# Designing a minibinder against the sulfur carrier protein ThiS

The site considered here on ThiS from Guyparkeria poses a problem of mixed chemistry. Small and branched nonpolar side chains lie on strands and neighbouring loops, interspersed with glutamates and arginines. A binder must cover the nonpolar surface while leaving the charged groups either solvated or paired.

Target sequence: MAESTVRIELNGEPRDVPEGTTLEALVTLAGTSGKRYAIEVNGEIRPRAEHGSAVVADGDRVEIVQAIGGG

Starting binder sequence: SAEEFLEKLEKMSPSEVAELMEETEEEFLKRFEKFSDEEIQMKVLNFIIKAGAEDLIVELLKKMPEDAREEALIILEHRFPGKFEERLNQ

Modelled complex:
Amino acid sequence: MAESTVRIELNGEPRDVPEGTTLEALVTLAGTSGKRYAIEVNGEIRPRAEHGSAVVADGDRVEIVQAIGGG
Amino acid sequence: SAEEFLEKLEKMSPSEVAELMEETEEEFLKRFEKFSDEEIQMKVLNFIIKAGAEDLIVELLKKMPEDAREEALIILEHRFPGKFEERLNQ
Repeated sequence: MAESTVRIELNGEPRDVPEGTTLEALVTLAGTSGKRYAIEVNGEIRPRAEHGSAVVADGDRVEIVQAIGGG
Repeated sequence: SAEEFLEKLEKMSPSEVAELMEETEEEFLKRFEKFSDEEIQMKVLNFIIKAGAEDLIVELLKKMPEDAREEALIILEHRFPGKFEERLNQ
């Protein structure tokens, strides 16, 4: 079982993830709680509809930002 | 079509985007409103953000569906605290 990885920066920290990892999978890996978050890749806002199909590439800078709730 | 417009933007430099906007901002905003696909609207927004056209960013956000607007604002407030949220309330 050969598995290639790519290296990204996730919320400012380097991470090695399997080749083919989607943005949706990164939300889980980041431990993001709730549904009010947004994702930026290399300075671009990536719409929610793309998260399940958009694949990270080697060298991507990914920011997962949660909305600041009331409390 | 929306797809053709997006392809054009993807090939443009920031200075070329600024030139495209010289004709009329109102016509651009009318086109933006007619895009039925929030993914396309968000991609157009990304190009305008890269161009640094802050007033246009605010106008685009006002014309986006609430869910897409909230998604964009989460990022914009993270990157530029206090720069856009107040303007949207005006």

The 90-residue binder meets the site through its third and fifth helices. All structures and outcomes described here are computed predictions, and none has been tested experimentally. Each variant is made from, and compared with, the baseline, meaning the best design so far. Mutations always refer to the binder.

(1) Should Glu39Leu, Glu71Met, Ile74Tyr and Ile75Arg be adopted, the target is predicted to be held far more weakly. In the baseline, both isoleucines rest against target Ala38 and Val65, and binder Glu71 hydrogen-bonds to the backbone of target Arg48. The variant has no reliable placement, plausibly because it forces bulk and charge onto a nonpolar patch while removing that bond.

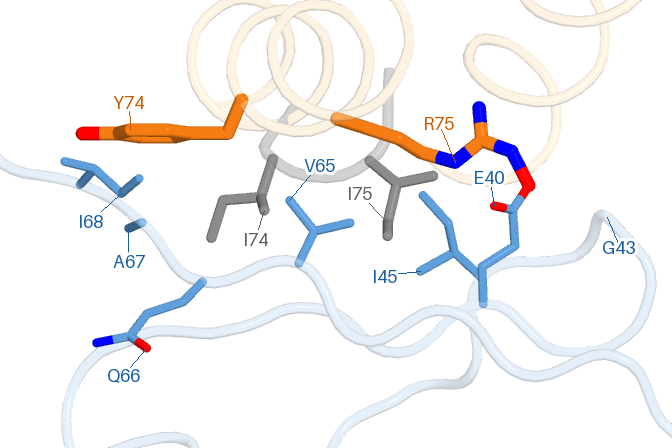
Ile74Tyr and Ile75Arg near target Glu40, Ile45, Val65 and Ala67, with old side chains gray, new ones orange and target residues blue. The close-ups each come from a single predicted structure, whose polar contacts are dashed; the description keeps to bonds found in a majority of the models.

(2) The set Glu39Asn, Met42Glu, Glu59Lys and His78Arg is predicted to underperform the baseline by a wide margin. Binder Met42 originally covers target Ile45 and Pro47, and binder His78 lies against target Val65. No dependable complex emerges; a carboxylate facing nonpolar side chains is one likely cause.

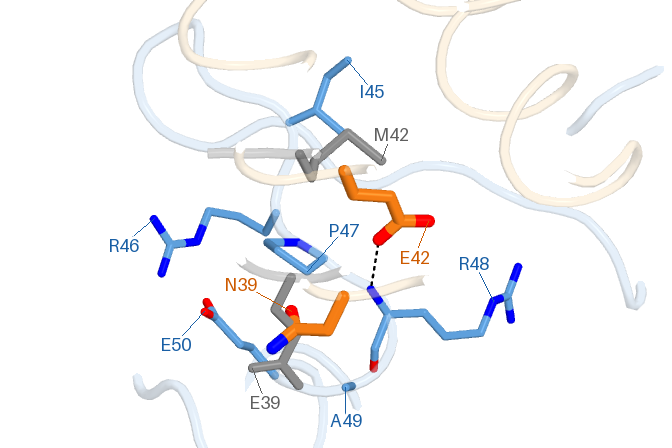
Glu39Asn and Met42Glu beside target Ile45, Pro47 and Glu50.

(3) Variant Glu39Asp, Ile74Thr and Ile75Met is modelled as a weaker binder. Methionine keeps the isoleucine's partners and adds target Ile39, but threonine loses target Tyr37, and aspartate leaves a negative charge near target Glu50. Reduced nonpolar coverage at position 74 may account for the decline.

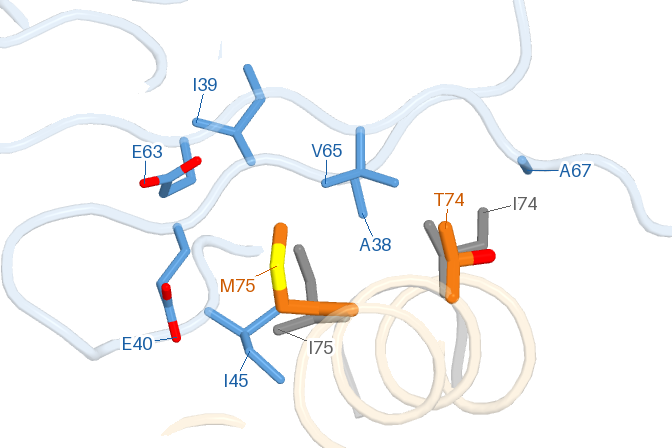
Ile75Met and Ile74Thr with target Ala38, Ile39, Val65 and Ala67.

(4) With Glu39Val, Glu70Phe and Glu71Gln, the target is expected to be held more tightly, and this variant becomes the baseline. Valine contacts target Pro47 and Glu50 without the former like-charge pairing. Phenylalanine lies against target Arg36 in place of a salt bridge, and glutamine preserves the hydrogen bond to the target Arg48 backbone. Relieved repulsion and added packing may both contribute, but their shares cannot be separated.

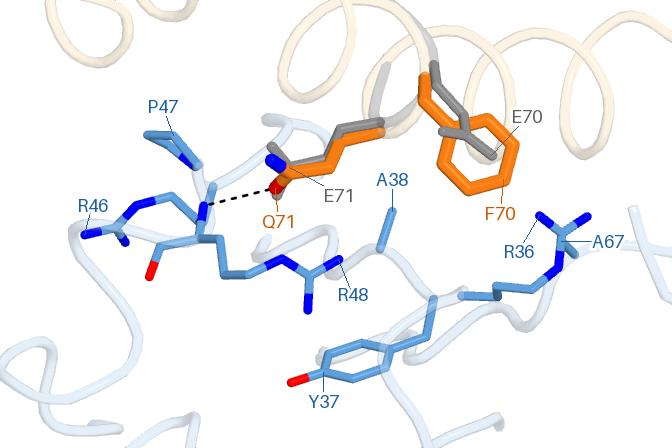
Glu71Gln and Glu70Phe near target Arg36, Pro47 and Arg48.

(5) Set against the new baseline, Ile49Glu, Phe70Ala and Ile75Asn fall far short in predicted binding. The mutations remove the ring on target Arg36, put a charge where isoleucine grazed target Ile45, and make the closely packed position 75 polar. The binder's placement becomes uncertain, which suggests that too much nonpolar surface is lost.

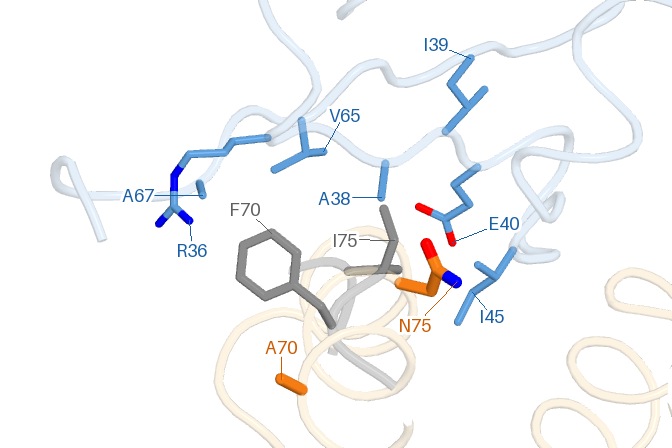
Ile75Asn and Phe70Ala superimposed on the earlier design's pose, with target Arg36, Ala38, Ile45 and Val65.

(6) Variant Val39Asn, Phe70Glu and Ala72Val is predicted to behave as a compromised binder. Glutamate restores the salt bridge to target Arg36, binder Asp67 gains one to target Arg48, and the new valine settles against target Ile45. Asparagine, however, loses target Pro47. The gains apparently fail to repay the nonpolar contact surrendered at positions 39 and 70.

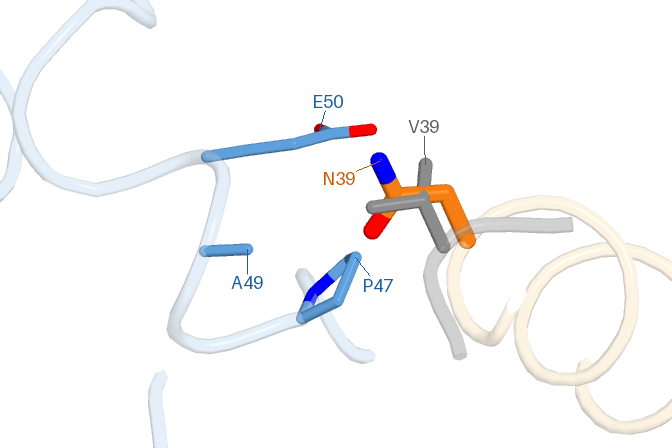
Val39Asn beside target Pro47, Ala49 and Glu50.

(7) Should Phe35Met, Glu85Arg and Leu88Val be introduced, the computed hold on the target tightens, and all three are carried forward. Position 35 lies in a loop and the others in the sixth helix. None touches the target consistently before or after, so the contacts do not explain the gain.

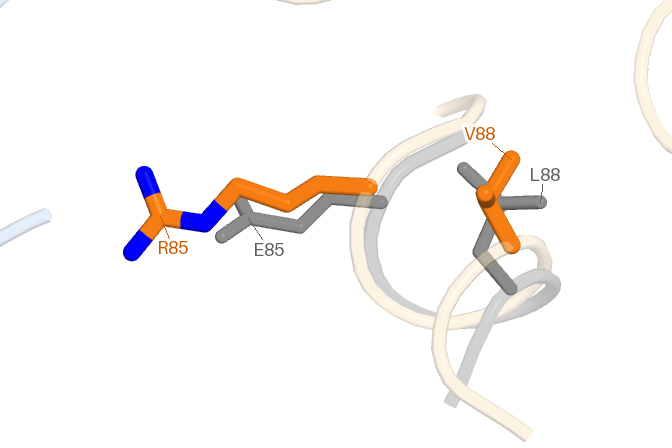
Glu85Arg and Leu88Val, with no target residue near enough to be drawn.

(8) The set Val39Trp, Leu45Val, Lys50Arg and Ile75Val greatly underperforms the baseline in prediction. Tryptophan additionally reaches target Arg46, arginine keeps the salt bridge to target Glu44, and binder position 45 stays off the interface. At position 75, valine retains target Glu40 and Ile45 but loses Ala38 and Val65. Being one carbon shorter, it may leave a costly gap.

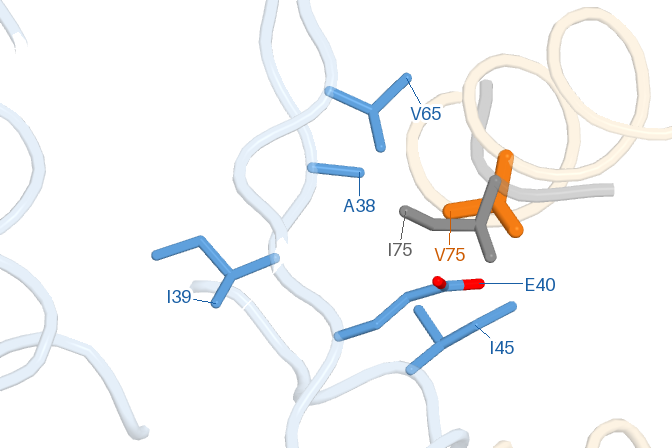
Ile75Val with target Ala38, Glu40, Ile45 and Val65.

(9) Variant Lys43His, Phe70Met, Ile75Phe and Arg79Leu is modelled as a severely compromised binder. Leucine cannot reproduce the salt bridge from binder Arg79 to target Glu40, and a rigid ring may not fit where isoleucine sat. Without a trustworthy bound arrangement, both explanations remain tentative.

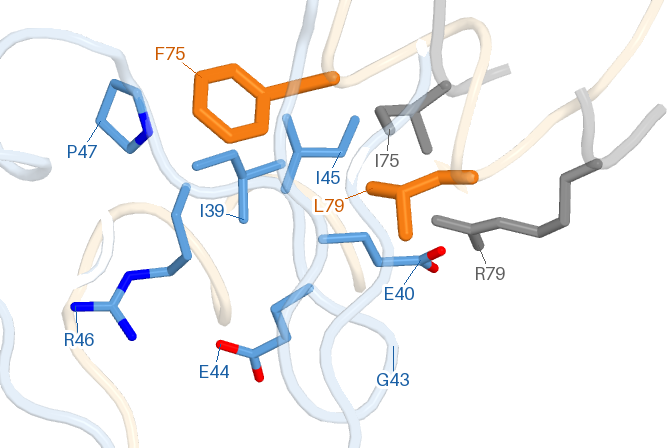
Ile75Phe and Arg79Leu superimposed on the earlier design's pose, with target Glu40, Gly43 and Ile45.

(10) If Phe70Trp, Ala72Leu and Ile75Thr are adopted, the target is expected to be held much more weakly. No convincing complex forms in the model. Threonine shortens position 75 and brings a hydroxyl to largely nonpolar surroundings, while the larger side chains could crowd target Arg36 and Ile45.

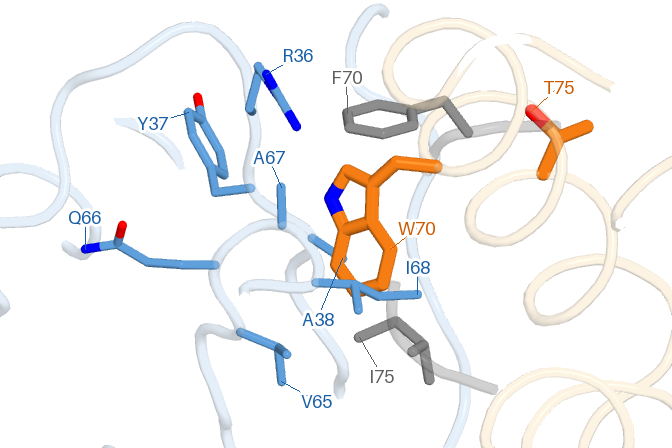
Phe70Trp and Ile75Thr near target Arg36, Ala38 and Val65.

(11) Compared with the baseline, Val39Ile, Asn46Phe and Gln71Val stand far lower in predicted binding. Binder Asn46 and Gln71 hydrogen-bond to the target backbone at Ile45 and Arg48, respectively. Neither replacement side chain can do so, which may be why the binder's position becomes poorly defined.

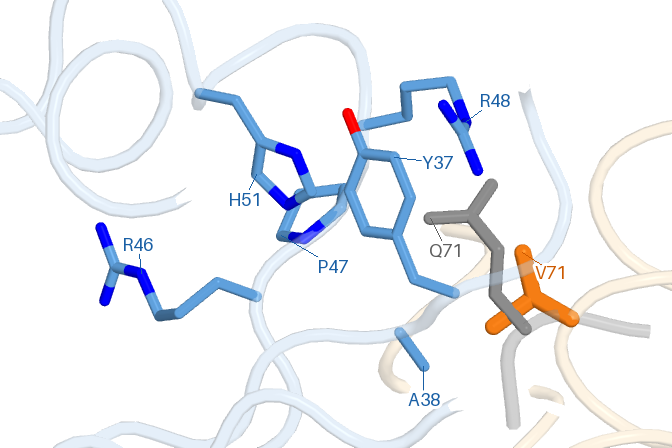
Gln71Val beside target Arg46, Pro47 and Arg48.

(12) Variant Glu25Ala, Phe47Leu, Ala68Leu and Lys83Arg is predicted to behave as an improved binder and becomes the baseline. Binder Leu68, in the fifth helix, now brushes target Pro47, whereas the other positions make no lasting contact. So light a touch scarcely explains the gain, and effects within the binder's own fold are possible.

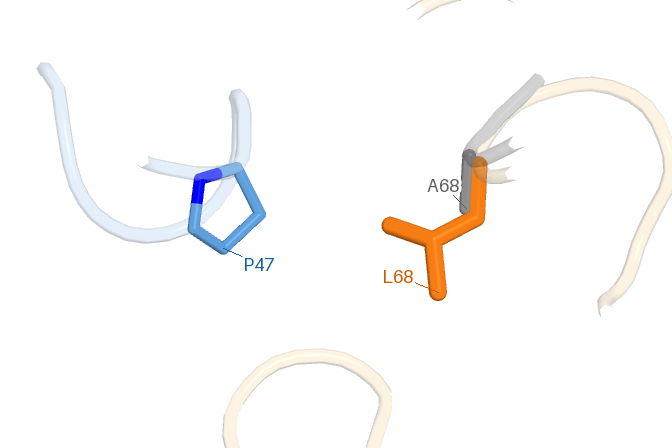
Ala68Leu beside target Pro47.

(13) Should Val39Asn, Met42Glu and Gln71Asp be adopted, the modelled grip on the target weakens sharply. Aspartate forms a salt bridge with target Arg48 but gives up the backbone hydrogen bond, and asparagine only skims target Pro47, Ala49 and Glu50. Binder Glu42 lies against target Ile45 and Pro47, where its charge probably sheds water without finding a partner.

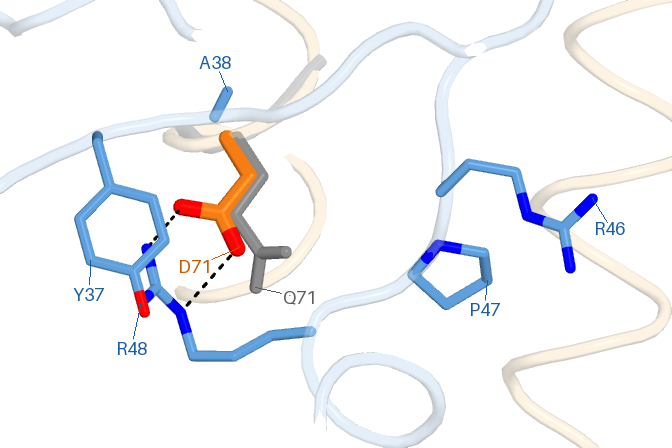
Gln71Asp with target Tyr37, Pro47 and Arg48.

(14) The set Val39Leu, Asn46Tyr and Gln71Asp is computed to trail the baseline by a long way. As in variant 11, the amides that bond to the target backbone are replaced together, and no reliable placement results. Tyrosine may also be too large for the space beside target Glu44 and Ile45.

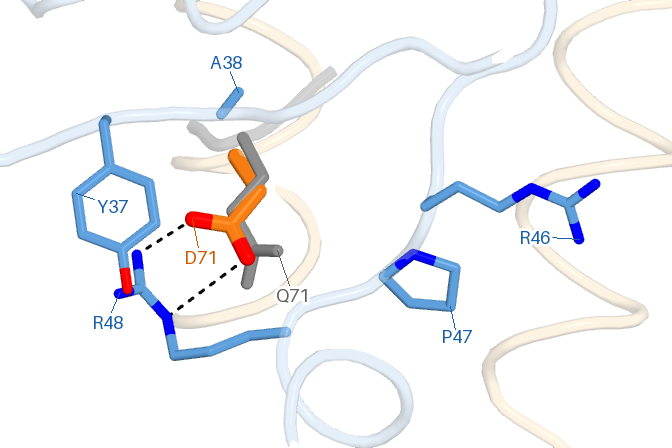
Gln71Asp near target Ala38, Arg46 and Arg48.

(15) Variant Leu68Asp, Ile75Val and His78Arg is expected to be a much poorer binder. Aspartate, like leucine, only grazes target Pro47, and arginine keeps target Val65 while adding a salt bridge to target Glu63. Valine again loses target Ala38 and Val65, and here Ile39 too. This echo of variant 8, among different companion mutations, strengthens the inference that position 75 needs its reach.

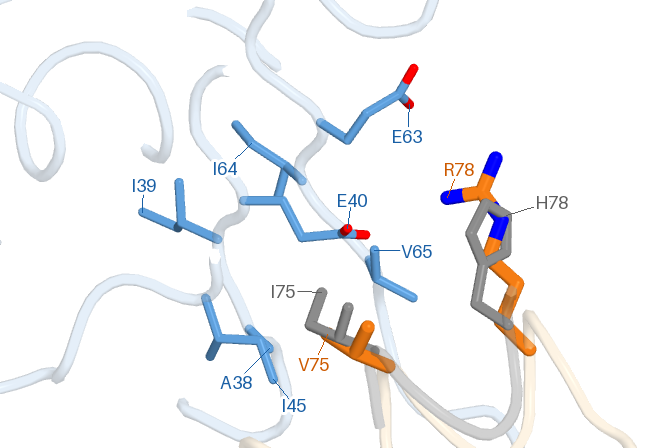
Ile75Val and His78Arg with target Ala38, Ile45, Glu63 and Val65.

(16) With Val39Ile, Lys50Ala, Leu68Met and Phe70Tyr, the target is predicted to be held more weakly. Isoleucine adds target Ala49 and methionine rests on target Pro47, but alanine abolishes the salt bridge to target Glu44. Tyrosine exchanges packing against target Arg36 and Gly71 for a hydrogen bond to that arginine. The losses seem to outweigh the additions.

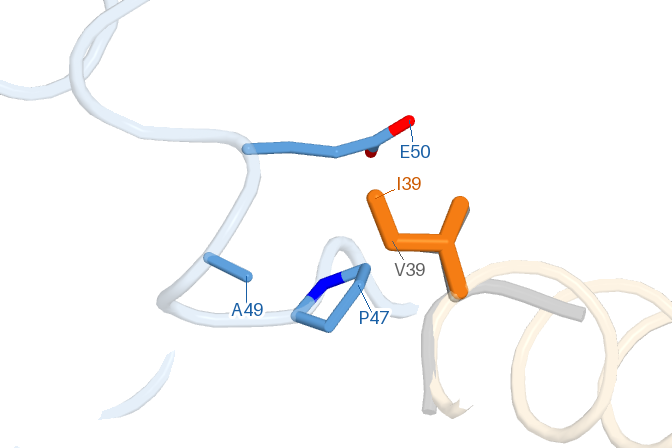
Val39Ile beside target Pro47, Ala49 and Glu50.

The best design is variant 12, which also carries the mutations of variants 4 and 7. It is predicted to bind far better than the starting design, and its interface is modelled with confidence.

Final binder sequence: SAEEFLEKLEKMSPSEVAELMEETAEEFLKRFEKMSDEVIQMKVLNLIIKAGAEDLIVELLKKMPEDLRFQALIILEHRFPGRFRERVNQ

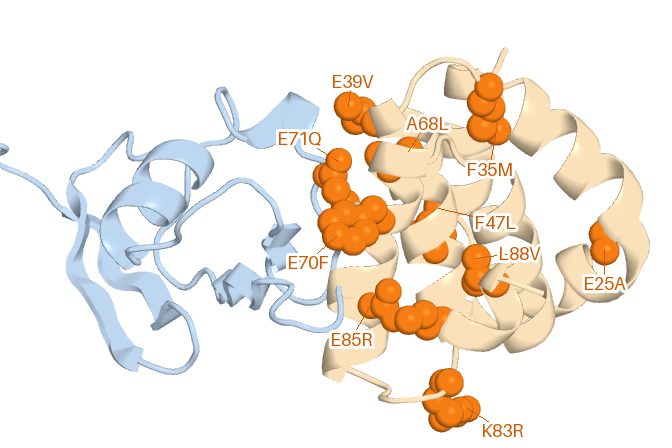
The final complex, with the target pale blue, the binder pale orange and side chains that differ from the start as orange spheres.

Because no mutation is tried alone, the preferences of individual positions are inferred. The predictions favor a nonpolar centre: binder Ile74 and Ile75 over target Ala38 and Val65, and binder Met42 over target Ile45 and Pro47. Around it they favor the neutral amides of binder Asn46 and Gln71 bonding to the target backbone, with binder Lys50 and Arg79 pairing with target Glu44 and Glu40. At the edges, the preferred design sets binder Val39 beside target Glu50, binder Phe70 against target Arg36 and binder His78 against target Val65. The predictions disfavor acidic residues at binder positions 39 and 42, aromatic rings at 46, and shorter, polar or aromatic replacements for Ile75. Above all, they favor keeping close packing and backbone hydrogen bonds over trading them for new salt bridges.